Binder design against a Hydrogenobaculum SpoVG protein

The target is a SpoVG family protein from an unclassified Hydrogenobaculum.

Target sequence: MNVYIEKFYSFEVDYRNYRVLGYVDVKLENAVRLKYIKVLQNKLDNSVFLQMPTCKDSKKPFFELLDQNITEYIKQNVLKMLSENL

Starting binder: GLYSNEEAIEILDAYKYAFADELYTLLDLPPEEAQRIGRQASRIFDKNVREVKKNSNSKFAKRKVKELKKEAKKLLKEVKKEVKAQ

Predicted complex (target, then binder):
Amino acid sequence: MNVYIEKFYSFEVDYRNYRVLGYVDVKLENAVRLKYIKVLQNKLDNSVFLQMPTCKDSKKPFFELLDQNITEYIKQNVLKMLSENL
Amino acid sequence: GLYSNEEAIEILDAYKYAFADELYTLLDLPPEEAQRIGRQASRIFDKNVREVKKNSNSKFAKRKVKELKKEAKKLLKEVKKEVKAQ
């Protein structure tokens, strides 16, 4: 699967147990653009995790990635991008 | 780097989305306060978009993006303090 990070919007917000690092737009297989995926960091172990855009009324994501390998591919590409900016 | 006006507008729209998303995460604000903050943010973002549309200078567009990001973060910090004071 081809994953391309199109844009990262750095927007840091500090919360009690985690911090938001920003939002990312990705393109999958040159066919699907997923916009505004939130990038978060756990404050305890500094691990990075993703959150799909969420409907504010229902608190449910607008879409879900059912294959966790896709989520992992996106996460690894985000981590690579973040390390290149450090 | 050179921003096109469309790129600058897209970036400004992304930060408007990021601000609104984090505002909803932080807050169970009274409706009047939520409307006031939403109007303030909307005015700031819309003003910057109009200015970028009028001026095709990429340094100007990049500066407006940086200023907007800073103002949005400042507004979120103010909201965060108000919620904690309640």

Every structure and binding effect described here is a computational prediction, not a measurement.

The starting binder is the first template, the best design so far against which a variant is judged. Its A20, in helix 1, has no steady contact with the target. What is the expected effect of A20→E on binding?

Prediction: Binding is enhanced. E20 forms a salt bridge with target K56, though binder T25 loses contact with target Y15. Placing an acid within reach of a lysine probably explains the gain. This variant becomes the template.

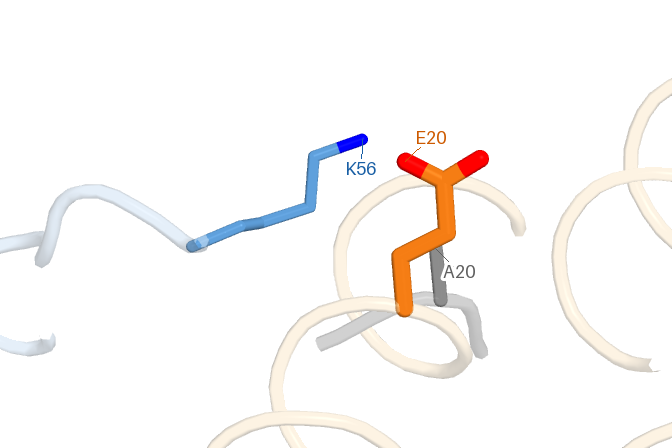
A20→E beside target K56, with the old side chain gray, the new one orange and the target's residues blue. Throughout, dashed lines are the polar contacts of just the one model drawn; the text counts only contacts that most of the models share.

Binder A18, in helix 1, rests against target F11 and Y23. Were the binder to carry A18→I, how would it fare?

Prediction: Likely worse than the template. I18 keeps those contacts and reaches target Y9, but binder K69 loses its hold on target F11 and E12. The branched side chain may be too bulky for this spot.

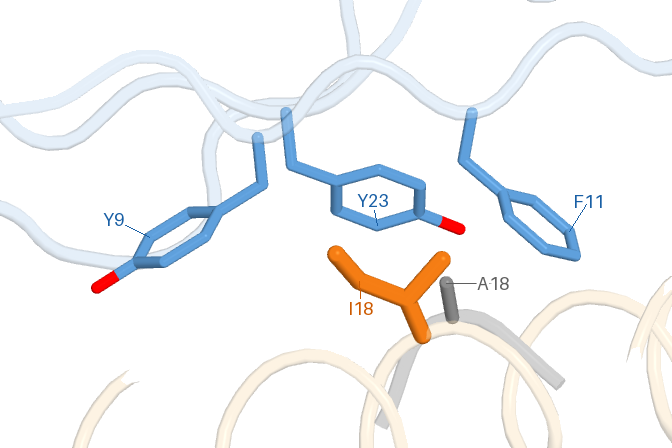
A18→I with target Y9, F11 and Y23.

Binder Y17, in helix 1, lies against target Y23 and Y36. Would Y17→W tighten or loosen the grip?

Prediction: Neither, likely. W17 touches the same tyrosines and adds target P53, while binder E20 loses its salt bridge and binder D21 its packing on target Y23. Either aromatic ring seems to serve, and the template keeps Y17.

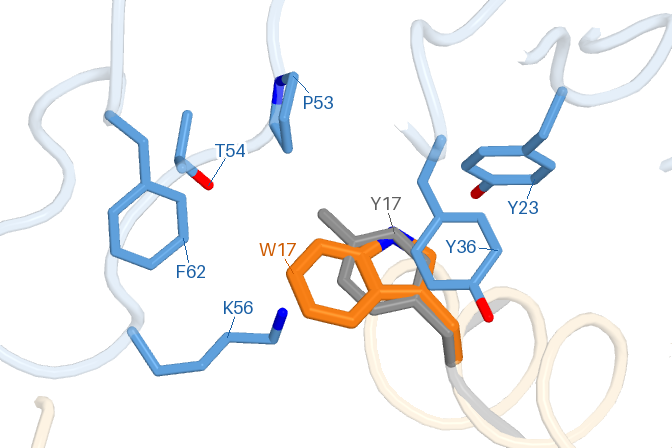
Y17→W with target Y23, Y36, P53 and nearby residues.

Binder A14, in helix 1, touches target Y9. Is complex formation favoured or disfavoured by A14→F?

Prediction: Strongly disfavoured. F14 meets target Y9, F11, Y23 and Y36, but binder D21 stops packing on target Y23, and binder K69 loses target F11 and E12. The large ring probably wedges into a space where the helix needs to lie close.

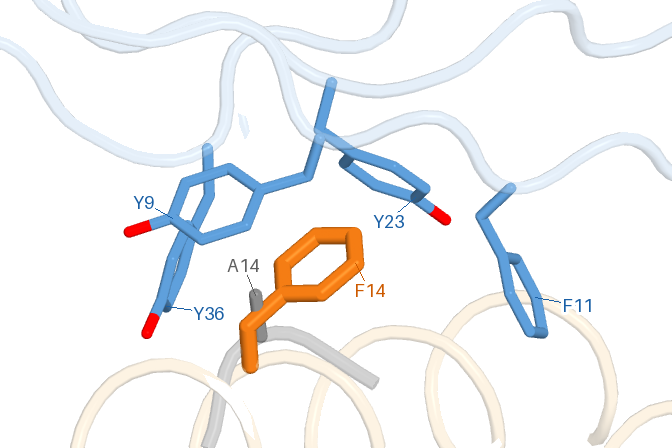
A14→F among target Y9, F11, Y23 and Y36.

Binder A18 sits against the rings of target F11 and Y23. Is binding lost with A18→E?

Prediction: Yes, it declines sharply. The variant has no reliable modelled placement on the target, so its contacts are unknown. Burying a charge against aromatic rings is a plausible cause.

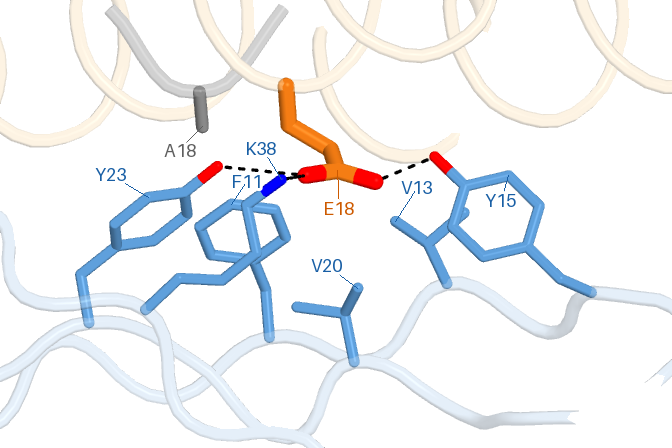
A18→E with target F11, Y23 and their neighbours.

Binder E22, in helix 1, touches target V13, hydrogen-bonds to target Y15 and Y23, and forms a salt bridge with target K38. How is E22→K expected to affect binding?

Prediction: Binding is greatly diminished, and no trustworthy arrangement of the complex emerges. Lysine cannot accept hydrogen bonds as glutamate does, and it probably repels target K38.

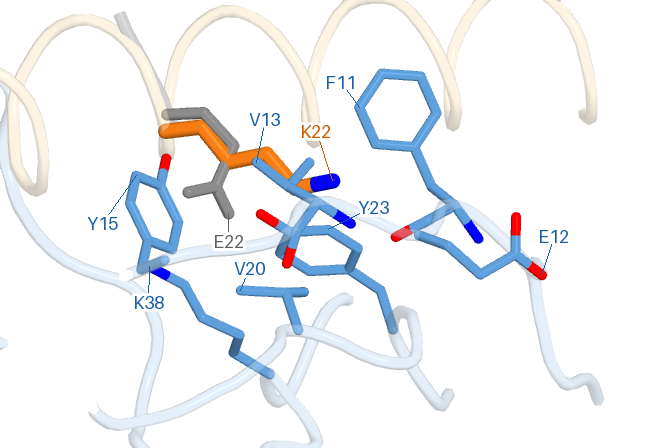
E22→K laid onto the earlier design's pose, near target Y15, Y23 and K38.

Binder K69, in helix 3, hydrogen-bonds to the backbone of target S10, leans on target F11 and pairs with target E12. How would a binder carrying K69→H fare?

Prediction: Likely worse than the template. H69 retains only the F11 contact, and binder K73 also loses its salt bridge with target E12. The short, rigid ring may fit here less well than a flexible chain.

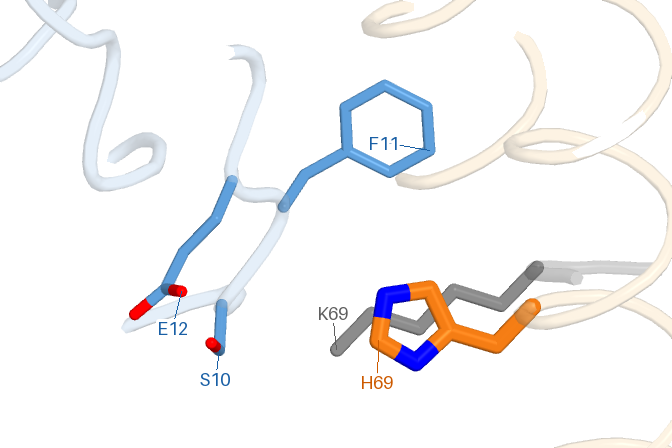
K69→H with target S10, F11 and E12.

Binder K73, in helix 3, touches target F11 and E12 and forms a salt bridge with the latter. Would K73→L tighten or loosen the grip?

Prediction: Tighten it. L73 touches only target F11, and binder T25 regains target Y15. The gain comes despite binder K69 and E20 also losing their salt bridges, which suggests that a nonpolar neighbour for F11 is worth more than these charge pairs. The template now carries A20→E + K73→L.

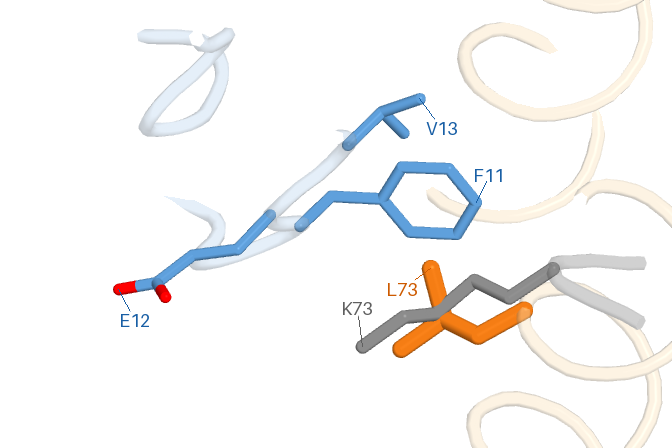
K73→L with target F11, E12 and V13.

Binder A18 still nestles against target F11 and Y23. Does A18→S favour or disfavour complex formation?

Prediction: It disfavours it. S18 has the same partners, so the contacts alone do not explain the drop. A hydroxyl may be poorly satisfied against these rings, and serine supports a helix less well than alanine.

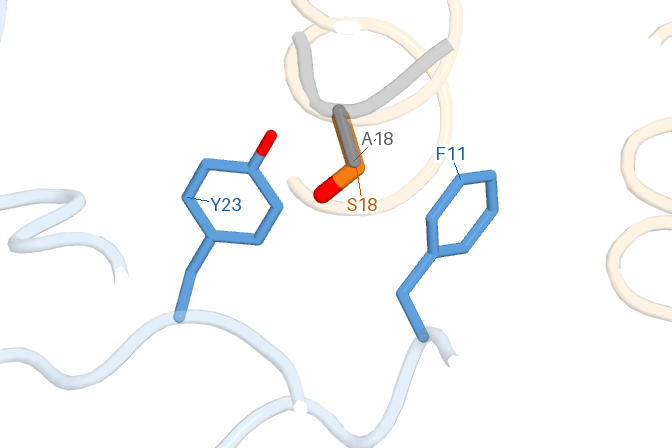
A18→S with target F11 and Y23.

Binder L27, in the loop after helix 1, makes no lasting contact with the target. Is binding lost with L27→E?

Prediction: No, it improves. E27 makes no lasting contact either, but its surroundings rearrange. Binder Y24 gains a backbone hydrogen bond to target K59, and binder K80 settles on target Y15, while binder L26 leaves that tyrosine and binder D28 loses its salt bridge with target K59. The benefit seems indirect, and its cause is unclear. The template becomes A20→E + L27→E + K73→L.

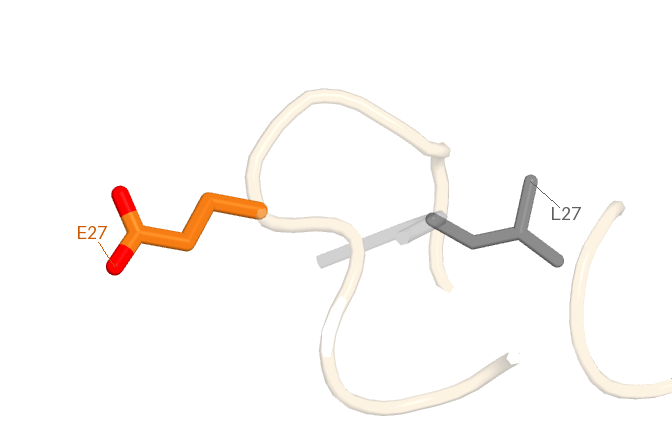
L27→E with the old binder laid onto the new pose and no target residue close enough to be drawn.

Binder E22 now touches target V13 and V20 while bonding to target Y15, Y23 and K38. What should E22→M do to binding?

Prediction: Diminish it. M22 lies against target V13, Y15 and V20 but forms neither the hydrogen bonds nor the salt bridge. Binder E27 finds target R16, while binder Y24 and K80 lose their recently gained contacts. Nonpolar packing apparently cannot replace the carboxylate.

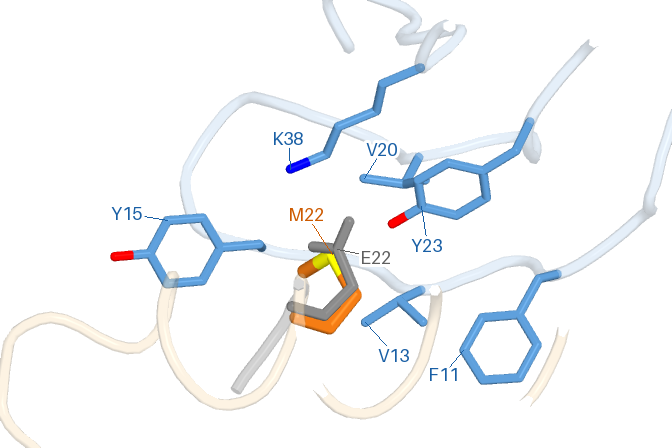
E22→M with target V13, Y15, V20, Y23, K38 and F11.

In this template, binder K69 hydrogen-bonds to the backbone of target S10 and touches target F11. Were it changed by K69→L, how would the binder fare?

Prediction: Likely on par with the template. L69 keeps the F11 contact without the hydrogen bond, and binder E22 also reaches F11. The bond thus looks dispensable, and an aliphatic chain may suit F11 better than histidine, though that edit is tested on an earlier template. K69 stays.

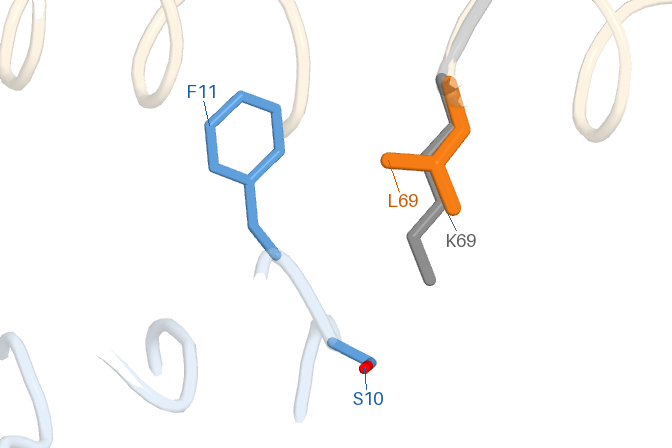
K69→L with target S10 and F11.

Binder E10, in helix 1, rests on target Y9 and lies near the like charge of target D25. Would E10→M tighten or loosen the grip?

Prediction: Probably neither. M10 touches target K7 and Y9, and binder E7 also packs against K7. Removing the like charge brings no clear gain, so the repulsion may be mild. E10 stays.

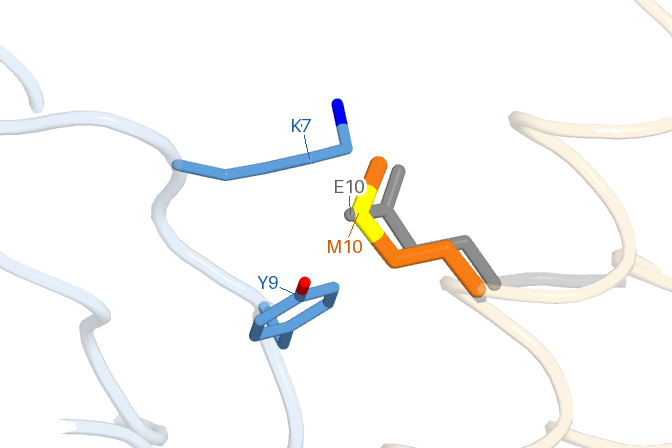
E10→M with target K7 and Y9.

Binder E7, early in helix 1, forms a salt bridge with target K7. Is complex formation favoured or disfavoured by E7→Q?

Prediction: Neither; it is about the same. Q7 has no steady target contact. The lost bridge probably contributes little, as is common for charge pairs exposed to water. The template is unchanged.

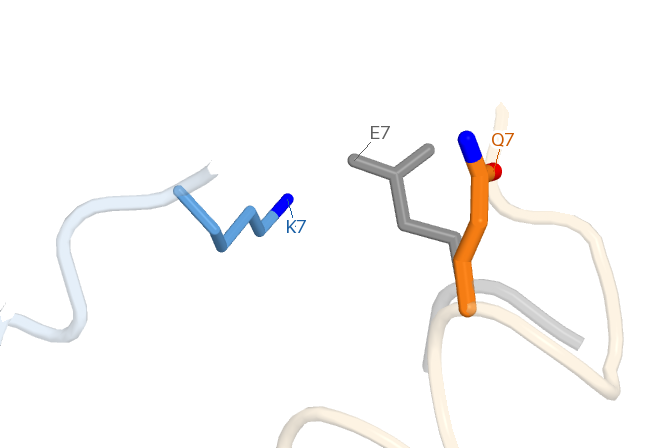
E7→Q beside target K7.

Binder Y17 spans target Y23 and Y36. Is binding lost with Y17→E?

Prediction: Yes, it declines. E17 touches Y36 but no longer Y23. Since tryptophan is tolerated here, a broad aromatic face seems to be what these target tyrosines need.

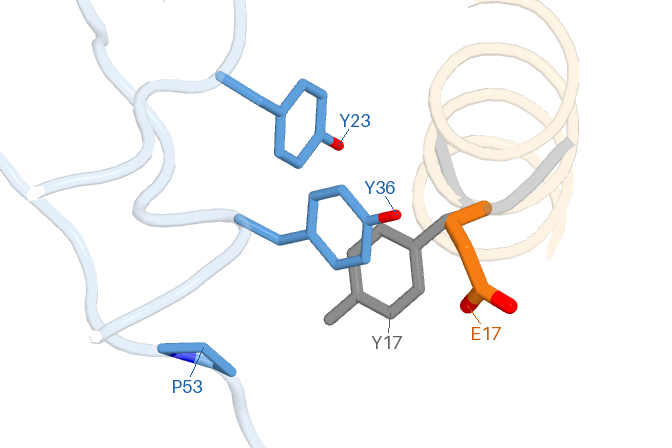
Y17→E with target Y23, Y36 and P53.

Binder E22 still lies against target V13 and V20 and bonds to target Y15, Y23 and K38. What is the expected effect of E22→K on the present template?

Prediction: Binding is again greatly diminished. K22 touches target V13 and Y15 but makes none of the polar bonds. Binder E10, A14 and K80 also lose target Y9, Y36 and Y15, respectively. Lysine costs more than methionine, consistent with repulsion from target K38 adding to the loss of those bonds.

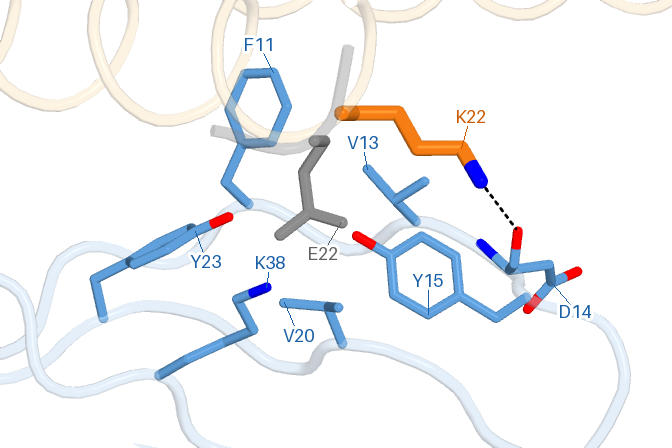
E22→K with target V13, Y15, Y23, K38 and nearby residues.

Binder E7 pairs with target K7. How would the binder fare with E7→P?

Prediction: Likely level with the template. P7 has no steady target contact, again suggesting that the bridge is optional. Proline often disrupts helices but may be tolerated this near the start of one. E7 stays.

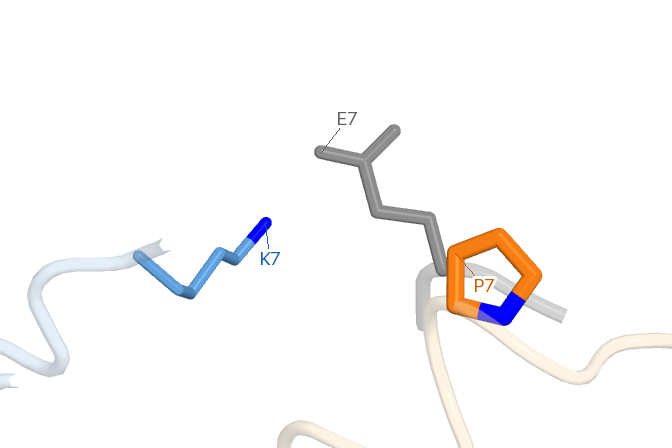
E7→P beside target K7.

Binder T25, at the end of helix 1, only grazes target Y15, Y18, K38 and K59. Would T25→S tighten or loosen the grip?

Prediction: Neither, likely. S25 just brushes target K38. Threonine's extra methyl group appears to add little at this edge of the interface, and the template keeps T25.

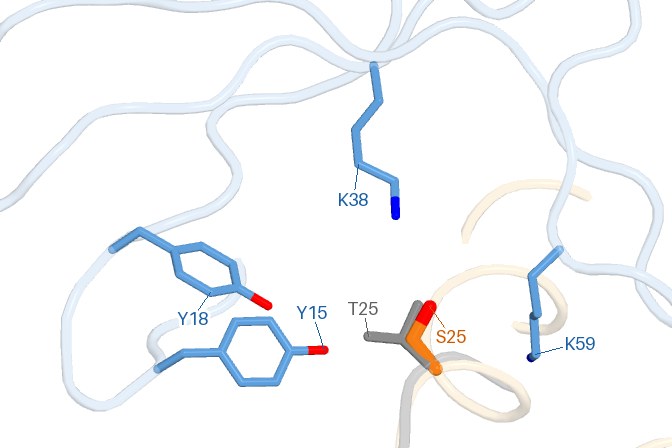
T25→S with target Y15, Y18, K38 and K59.

Binder A18 remains against target F11 and Y23. Is complex formation favoured or disfavoured by A18→V?

Prediction: Disfavoured. V18 keeps both partners, but the binder shifts on the target. Binder Y15 gains target Y9, and binder F19 and E22 gain target F11, while binder E7 and I11 lose target K7 and binder E10 loses target Y9. As with isoleucine, a branched side chain seems to crowd the site.

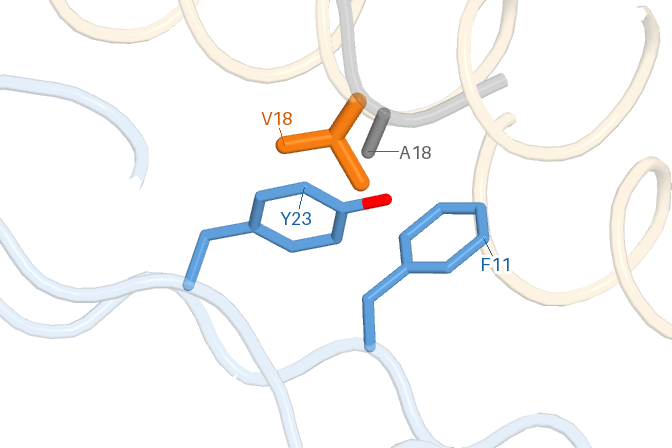
A18→V with target F11 and Y23.

The best design overall carries A20→E + L27→E + K73→L. It is predicted to bind far better than the starting binder, and its interface is modelled with confidence.

Final binder: GLYSNEEAIEILDAYKYAFEDELYTLEDLPPEEAQRIGRQASRIFDKNVREVKKNSNSKFAKRKVKELKKEALKLLKEVKKEVKAQ

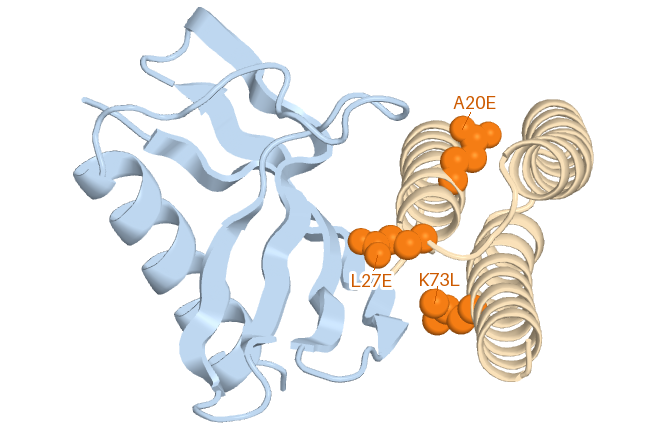
The final complex, with the target pale blue, the binder pale orange and the side chains that differ from the start as orange spheres.

The predictions favour a binder that lays helix 1 closely across the target's aromatic strand residues Y9, F11, Y23 and Y36. Alanine does best at binder positions 14 and 18: phenylalanine at 14 is very costly, and every branched, polar or charged replacement tried at 18 does worse. Binder position 17 needs an aromatic ring, either tyrosine or tryptophan. From helix 3, leucine at 73 is favoured over lysine beside target F11, while 69 accepts lysine or leucine and does worse with histidine.

The key polar position is binder 22, where glutamate engages target Y15, Y23 and K38. Glutamate is also favoured at binder 20, near target K56, although its salt bridge comes and goes, and at binder 27, where the effect seems indirect. Binder positions 7, 10 and 25 tolerate the edits tried. Above all, the predictions argue against bulk at binder 14, an acid at 18 and a positive charge at 22.